# Reshaping a nanobody against acyl carrier protein phosphodiesterase

The target was acyl carrier protein phosphodiesterase from Gammaproteobacteria, or possibly one domain of it. The site spanned helices and loops, mixing hydrophobic and charged side chains.

Target sequence: MNWLAHTLLSKNNIEYQLGNVLADPLRGAAWKGASQSLIEGMKMHKAIDKFTDKHPVLTLSKSKLGSKGHLKGVVLDLLYDHFLSQNWQAYCRYDLTDFLLVFNRKAFVSSRDYPDKAKRIVSRMAETNLLGNYQTFNGLIIALERIDQRLSARTHARETATQYLPVLEQHYDDLKADFTAFFPELVVYFKNHQLGSANNHCLL

Starting nanobody: EVQLVESGGGLVQAGGSLGLSCSASGLTISDYSNGWYRQAPGKQREFVARINRYGTLYYADTVKGRFTISRDNAKNTVYLQMNSLKPEDTAVYYCSSPSIDLGDYWGQGTLVTVSS

In silico complex, binder last:
């Protein structure tokens, strides 16, 4: 799952949500003086990724993208956030626009005193409303293009994220069905997890 | 005190229609996202329809084309028109006005029973 899902699969606490988002770019390592809630969010991120990577539905979805490729996982994470965006009202009590307005505002304020790398990541995410860009298929294309812009020249020559667009279109409905089967199980996993919560969240 | 009061529930035959209303007092519904949710016995509560504070409409796939949400800000009331009803639409229907900044409000629910 990508950053949008991680903000939703979180306690209703901005430090927890930011820990859940920052886990990958900070390689799971919080800084000295990071709040306990941020550290818990980073740990929840790892638990979500472990549950997701082991799940049979994710194996099935990856197989639909082909037998080879190093970018299949990251492409699928973005596609699942796209499906989450399109059906947001089924999983969150709040409208996506309002959820992100509050998240971006709180994230910007809360990150003022973060170390430079974390502050820069959060500020850019909040200022560009990055998490709000997954709702359309065109928004998904743009997200895949951003991955390709970050690839080394050697990697780009061998594999791109955008090369999966034809197979994503071909299997769009099948992959959406996989998400629809998978995501409720991940929600239950979060609600029952000792680092998660049954009631302190924005989920339905 | 804030109150959301649902009305219009009842028994209807499959293929029939039913209109639900949600009257709000103590809040201004146009400041909130307004929605309908339902819960069948032994199942989790599920989303049915929402109208956000910008007027955008959302529907669950299971009701799209059959149900219509609307809002009358002057009457401070949210409506759900349900057409082509099926037995699987049988549930307690709740109206809700959630706001991440202002708090979440729920009605007590109204029972809709669709007989085959």
């Amino acid at each position: 799952m990508n950053w949008l899902a991680h903000t939703l699969l979180s306690k209703n606490n901005i430090e927890y949500q930011l820990g859940n988002v920052l886990a990958d770019p900070l390689r799971g390592a919080a800084w000295k003086g990071a709040s306990q809630s941020l550290i818990e969010g980073m740990k929840m991120h790892k638990a979500i990724d472990k549950f997701t990577d082991k799940h049979p539905v994710l194996t099935l979805s990856k197989s639909k993208l082909g037998s080879k490729g190093h970018l299949k996982g990251v492409v699928l994470d973005l596609l699942y956030d796209h499906f989450l965006s399109q059906n947001w009202q089924a999983y969150c009590r709040y409208d996506l626009t309002d959820f992100l307005l509050v998240f971006n505002r709180k994230a910007f304020v809360s990150s003022r005193d973060y170390p430079d790398k974390a502050k820069r990541i959060v500020s850019r995410m909040a200022e560009t409303n990055l998490l709000g860009n997954y709702q359309t298929f065109n928004g998904l294309i743009i997200a895949l293009e951003r991955i390709d812009q970050r690839l080394s020249a050697r990697t780009h020559a061998r594999e791109t994220a955008t090369q999966y667009l034809p197979v994503l279109e071909q299997h769009y409905d099948d992959l959406k069905a996989d998400f629809t089967a998978f995501f409720p199980e991940l929600v239950v996993y979060f609600k029952n997890h000792q680092l998660g919560s049954a009631n302190n969240h924005c989920l339905l | 005190e804030v109150q959301l009061v649902e009305s219009g529930g009842g028994l209807v035959q499959a293929g029939g229609s039913l209109g639900l209303s949600c009257s709000a007092s103590g809040l201004t519904i146009s400041d909130y996202s307004n929605g309908w949710y339902r819960q069948a016995p032994g199942k989790q509560r599920e989303f049915v329809a929402r109208i956000n504070r910008y007027g955008t409409l959302y529907y669950a796939d299971t009701v799209k084309g059959r149900f219509t949400i609307s809002r009358d800000n002057a009457k401070n009331t949210v409506y759900l028109q349900m057409n082509s009803l099926k037995p699987e639409d049988t549930a307690v229907y709740y109206c809700s006005s959630p706001s991440i900044d202002l708090g979440d409000y729920w009605g007590q629910g109204t029972l809709v029973t669709v007989s085959s």

All structures and binding outcomes here were computed, not measured. Numbering runs sequentially along each chain, without an antibody scheme. Each mutant carried two swaps in the binder and was compared with the current lead, initially the starting nanobody.

## CDR3 and the hydrophobic patch

The mutant with Tyr58 to Arg and Ile100 to Thr was predicted to perform far worse than the current lead. In CDR2, Tyr58 had rested against target Gln89, while Ile100 in CDR3 had covered target Tyr94, Phe99 and Val102. No reliable binding pose emerged. Small, polar threonine may have suited that hydrophobic patch poorly, though either swap could have been responsible.

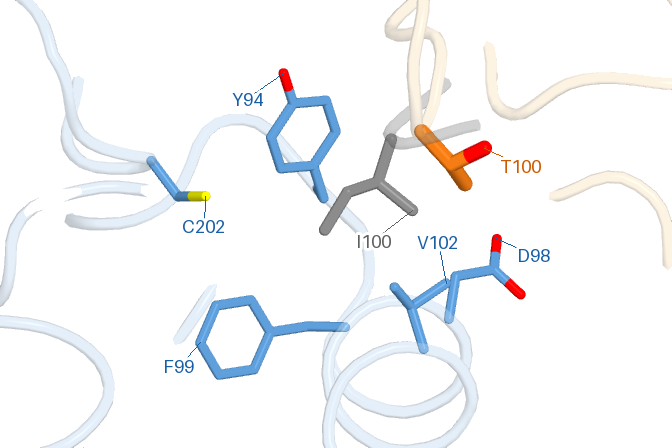
Ile100 to Thr, overlaid on the earlier pose near target Tyr94, Phe99 and Val102, with the old side chain gray, the new orange and target residues blue. In every panel, a dashed line is a polar contact in that particular model; the text counts only contacts that most of the models share.

Swapping Pro98 to Phe and Ile100 to Val spared predicted affinity, and the lead stayed. Phe98 touched target Arg93 and Tyr94, as proline had. The shorter Val100 kept target Tyr94 and Val102 but traded Phe99 for Asp98. Preserved hydrophobic packing may have cushioned the loss of contacts elsewhere.

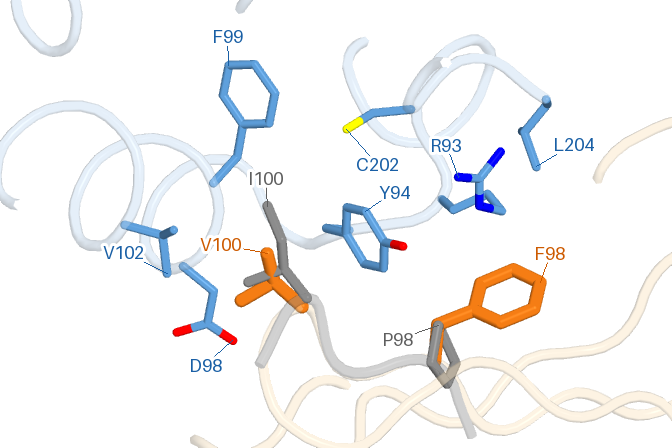
Pro98 to Phe and Ile100 to Val near target Arg93, Tyr94 and Val102.

After Arg50 to Ile and Asp104 to Met, the binder was expected to bind far more loosely. Arg50 in CDR2 had hydrogen-bonded to the backbone of target Cys92 and Arg93. Asp104 in CDR3 had formed a salt bridge with target Arg93 and a hydrogen bond with Tyr94. Neither nonpolar replacement offered that chemistry, and the mutant's placement was uncertain.

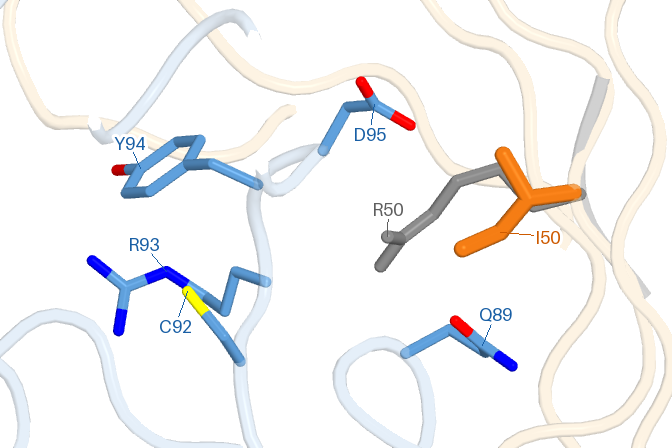
Arg50 to Ile, overlaid on the earlier pose near target Gln89, Cys92 and Arg93.

What Asp31 to Ser and Ile100 to Leu did to modelled binding was weaken it. Asp31 in CDR1 had made no lasting contact, so leucine's different branching at the hydrophobic patch seemed the likelier cause. No dependable pose was available to check this.

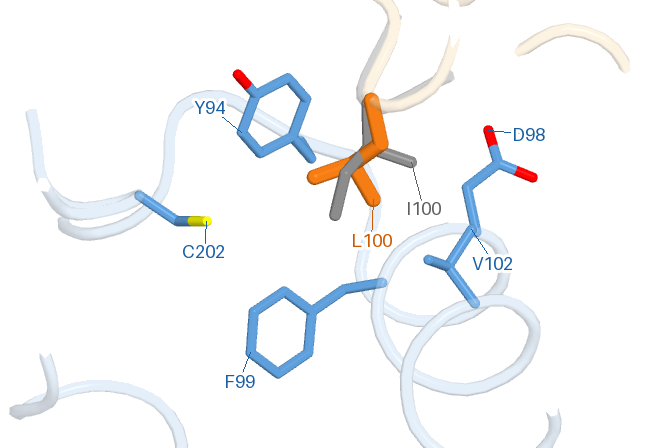
Ile100 to Leu beside target Tyr94, Phe99 and Val102.

## Opposite target Arg105

With Arg50 to Trp and Asp101 to Glu introduced, computed affinity held steady, and neither swap was kept. Trp50 gave up the backbone hydrogen bonds and lay against target Gln89, Tyr94 and Asp95. Glu101 in CDR3 retained the salt bridge to target Arg105 and also reached Val102. New packing may have offset the lost bonds.

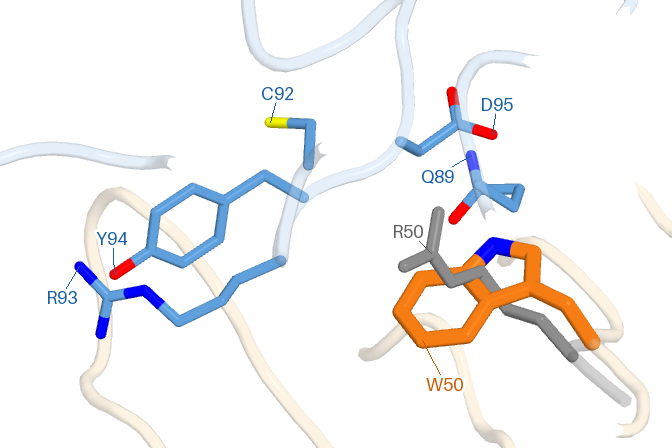
Arg50 to Trp beside target Gln89, Tyr94 and Asp95.

Tyr58 to Phe with Asp101 to Glu improved predicted affinity, and this mutant became the current lead. Phe58 still met target Gln89 without the hydroxyl. Glu101 again reached both target Arg105 and Val102, and binder Tyr54 gained contact with target Thr97. Glutamate's extra methylene plausibly helped, although its share could not be separated.

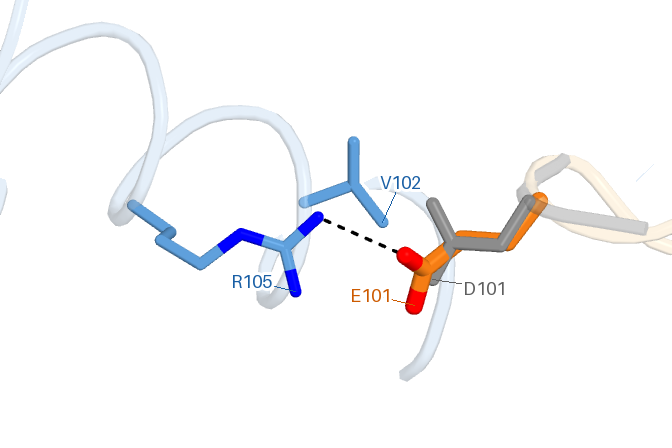
Asp101 to Glu beside target Val102 and Arg105.

The mutant with Ser99 to Thr and Glu101 to Lys was predicted to perform far worse than the current lead. Ser99 had only grazed target Tyr94, whereas Glu101 had paired with target Arg105. The complex could not be modelled reliably, but repulsion between lysine and that arginine was a reasonable explanation.

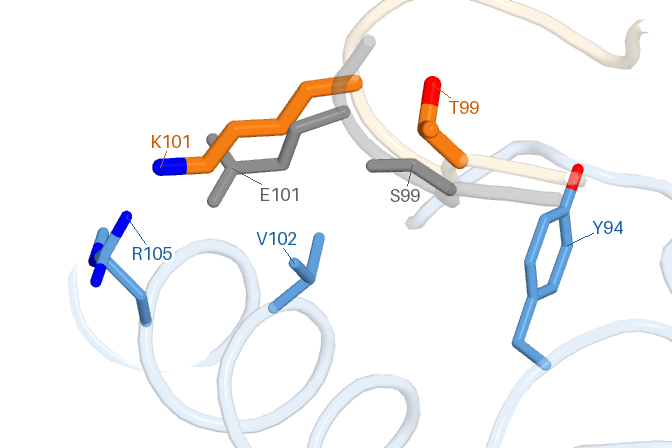
Ser99 to Thr and Glu101 to Lys near target Tyr94, Val102 and Arg105.

## Across the CDR2 and CDR3 surface

Swapping Asn52 to Glu and Ile100 to Phe severely compromised predicted affinity. Asn52 in CDR2 had hydrogen-bonded to target Asp95, which glutamate might repel. Phenylalanine may also have been too bulky for the patch under Ile100. Without a trustworthy pose, both ideas remained inferences.

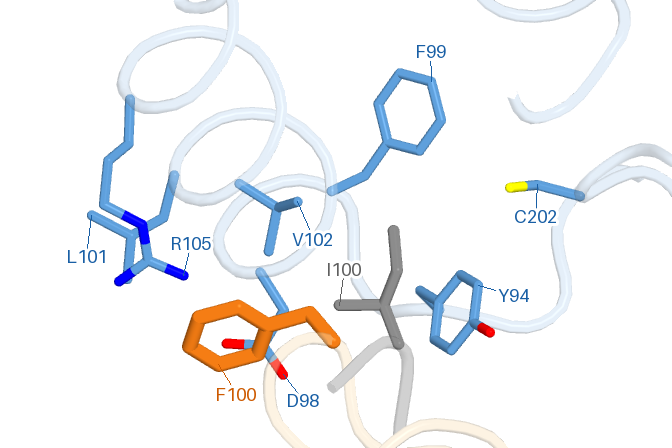
Ile100 to Phe among target Tyr94, Asp98, Phe99 and Val102.

After Phe58 to Leu and Ser99 to Asn, the binder was expected to bind much more loosely. Leucine removed the flat ring that had met target Gln89, while asparagine added bulk near target Tyr94. No clear placement emerged to show which mattered.

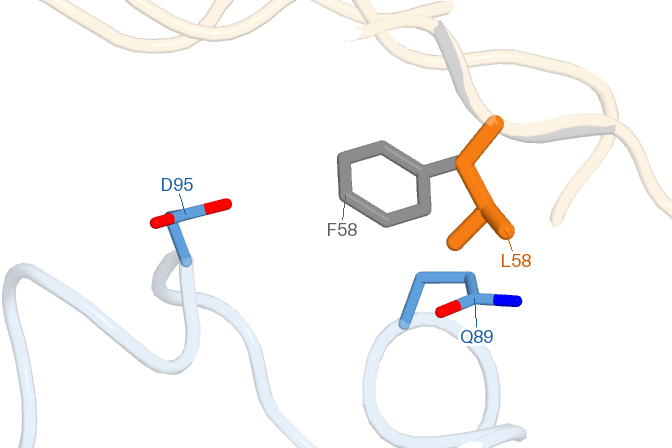
Phe58 to Leu, overlaid on the earlier pose near target Gln89 and Asp95.

What Thr56 to Ser and Pro98 to Gln did to modelled binding was strengthen it, and both were carried forward. Position 56 in CDR2 made no lasting contact either way, and Gln98 kept target Arg93 but lost Tyr94. Binder Phe47 shifted from target Gln89 to Leu204, and binder Arg50 hydrogen-bonded to the target backbone at Gln89 instead of Cys92. These exchanges did not clearly explain the gain.

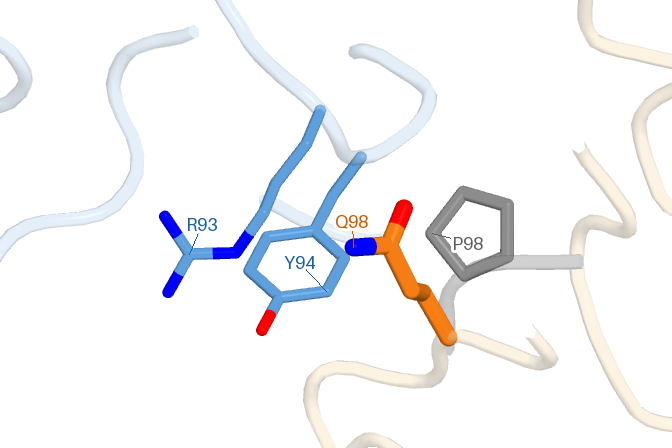
Pro98 to Gln beside target Arg93 and Tyr94.

With Arg53 to Tyr and Ile100 to Leu introduced, computed affinity fell sharply. Neutral tyrosine could not replace the salt bridge from Arg53 in CDR2 to target Asp98, and leucine may again have fitted the hydrophobic patch poorly. The mutant's pose was unresolved.

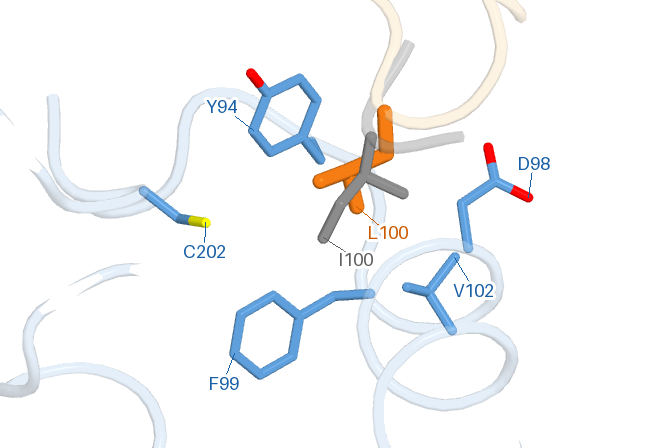
Ile100 to Leu near target Tyr94, Asp98, Phe99 and Val102.

Arg53 to Pro with Ile100 to Val greatly weakened predicted affinity and left no convincing pose. Proline removed the charge facing target Asp98 and may have distorted CDR2. Because Val100 had been tolerated in an earlier pairing, proline was the stronger suspect.

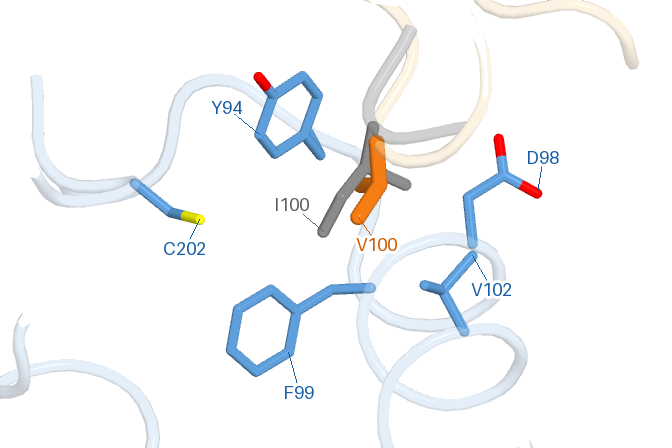
Ile100 to Val near target Tyr94, Asp98, Phe99 and Val102.

The mutant with Ile100 to Val and Glu101 to Asp was predicted to perform worse than the current lead. Val100 lost target Phe99, while Asp101 kept both target Val102 and the salt bridge to Arg105. Shortening two neighbouring side chains may have loosened the fit.

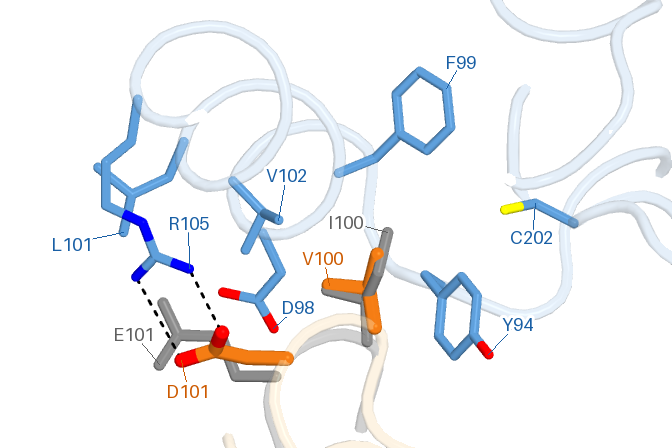
Ile100 to Val and Glu101 to Asp near target Phe99, Val102 and Arg105.

Swapping Arg50 to Tyr and Glu101 to Pro badly compromised computed affinity. Arg50 had hydrogen-bonded to the backbone of target Gln89, and Glu101 had paired with target Arg105. No credible pose remained. Since an aromatic residue at binder position 50 had been tolerated earlier, proline's rigidity and lack of charge perhaps mattered more.

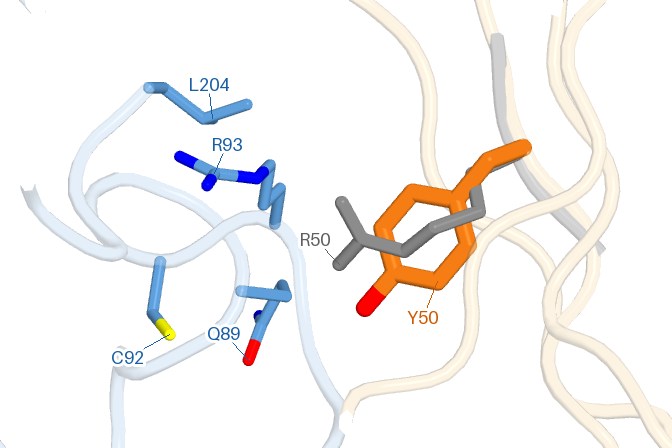
Arg50 to Tyr, overlaid on the earlier pose near target Gln89, Cys92 and Arg93.

## CDR2 and the target's aspartates

After Arg53 to Lys and Phe58 to Ala, the binder was expected to bind more loosely. Lys53 preserved the salt bridge to target Asp98, and Ala58 still touched target Gln89. The partners survived, so the cost may have come from alanine's smaller surface or lysine's different hydrogen-bonding geometry.

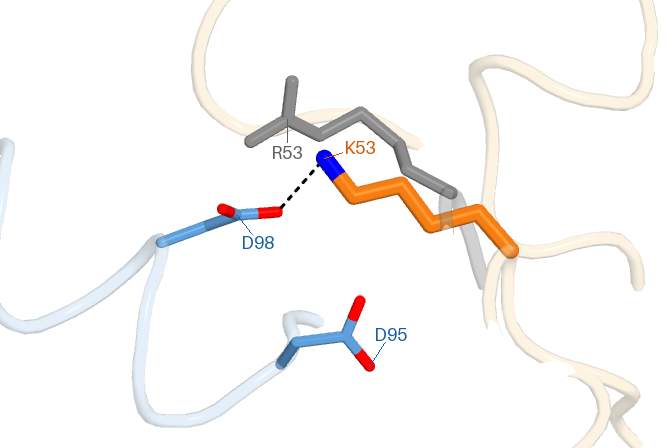
Arg53 to Lys beside target Asp95 and Asp98.

What Tyr54 to Gln and Leu57 to Ile did to modelled binding was strengthen it, making this mutant the current lead. Tyr54 had touched target Asp95 and hydrogen-bonded to Asp98, yet Gln54 made no persistent contact, nor did either residue at position 57. Binder Arg50 regained packing against target Gln89, but the contacts left the gain largely unexplained.

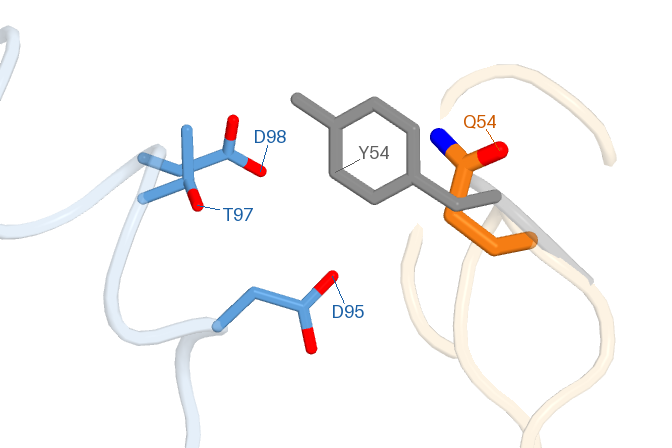
Tyr54 to Gln near target Asp95, Thr97 and Asp98.

With Asn52 to Leu and Ser99 to Asp introduced, predicted affinity fell steeply. Leu52 still touched target Asp95 but could not hydrogen-bond to it, and Asp99 merely brushed target Tyr94. Binder Arg50 also lost its bond to the backbone of target Gln89. The missing bonds or the added negative charge could have been responsible.

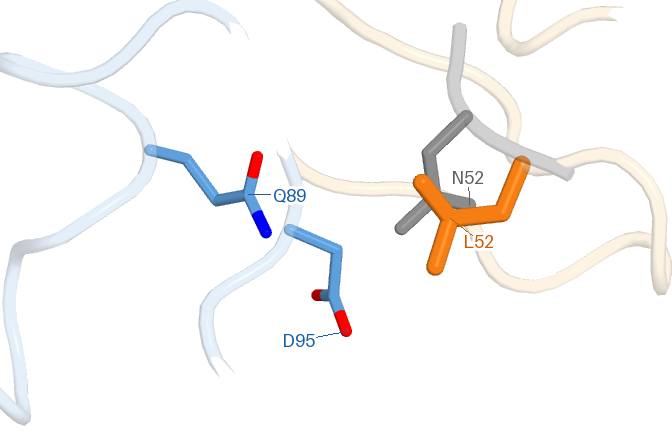
Asn52 to Leu beside target Gln89 and Asp95.

## The whole interface

The best design combined Tyr54 to Gln, Thr56 to Ser, Leu57 to Ile, Tyr58 to Phe, Pro98 to Gln and Asp101 to Glu. It was predicted to bind far better than the starting nanobody, with a confidently modelled interface.

Final nanobody: EVQLVESGGGLVQAGGSLGLSCSASGLTISDYSNGWYRQAPGKQREFVARINRQGSIFYADTVKGRFTISRDNAKNTVYLQMNSLKPEDTAVYYCSSQSIELGDYWGQGTLVTVSS

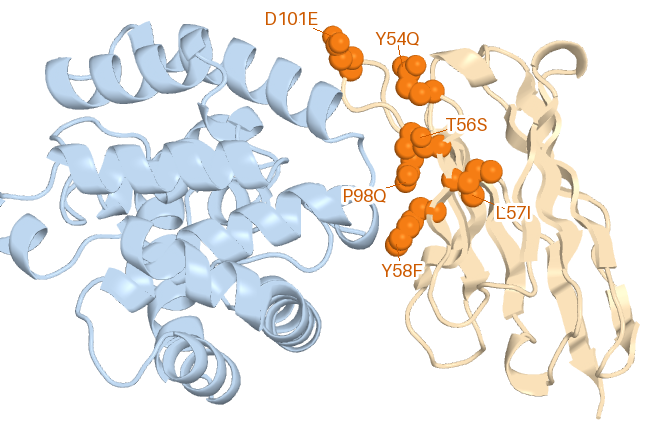
The final complex, with the target pale blue, the binder pale orange and side chains that differ from the start as orange spheres.

Because swaps came in pairs, preferences at single positions remained inferences. In CDR3, the predictions favored Ile100 against target Tyr94, Phe99 and Val102, supported by two acids: Glu101 for target Arg105 and Asp104 for target Arg93. In CDR2, they favored Arg53 opposite target Asp98, hydrogen-bonding Asn52 at target Asp95, and aromatic Phe58 against target Gln89 and Ala90. Binder Arg50 held the target backbone, though tryptophan was tolerated there in one pairing.

The predictions left room for change at binder positions 54, 56, 57 and 98. They disfavored mutants that removed or reversed the salt-bridging charges, replaced Asn52, lost the ring at 58, enlarged Ser99, or put threonine, leucine or phenylalanine at 100.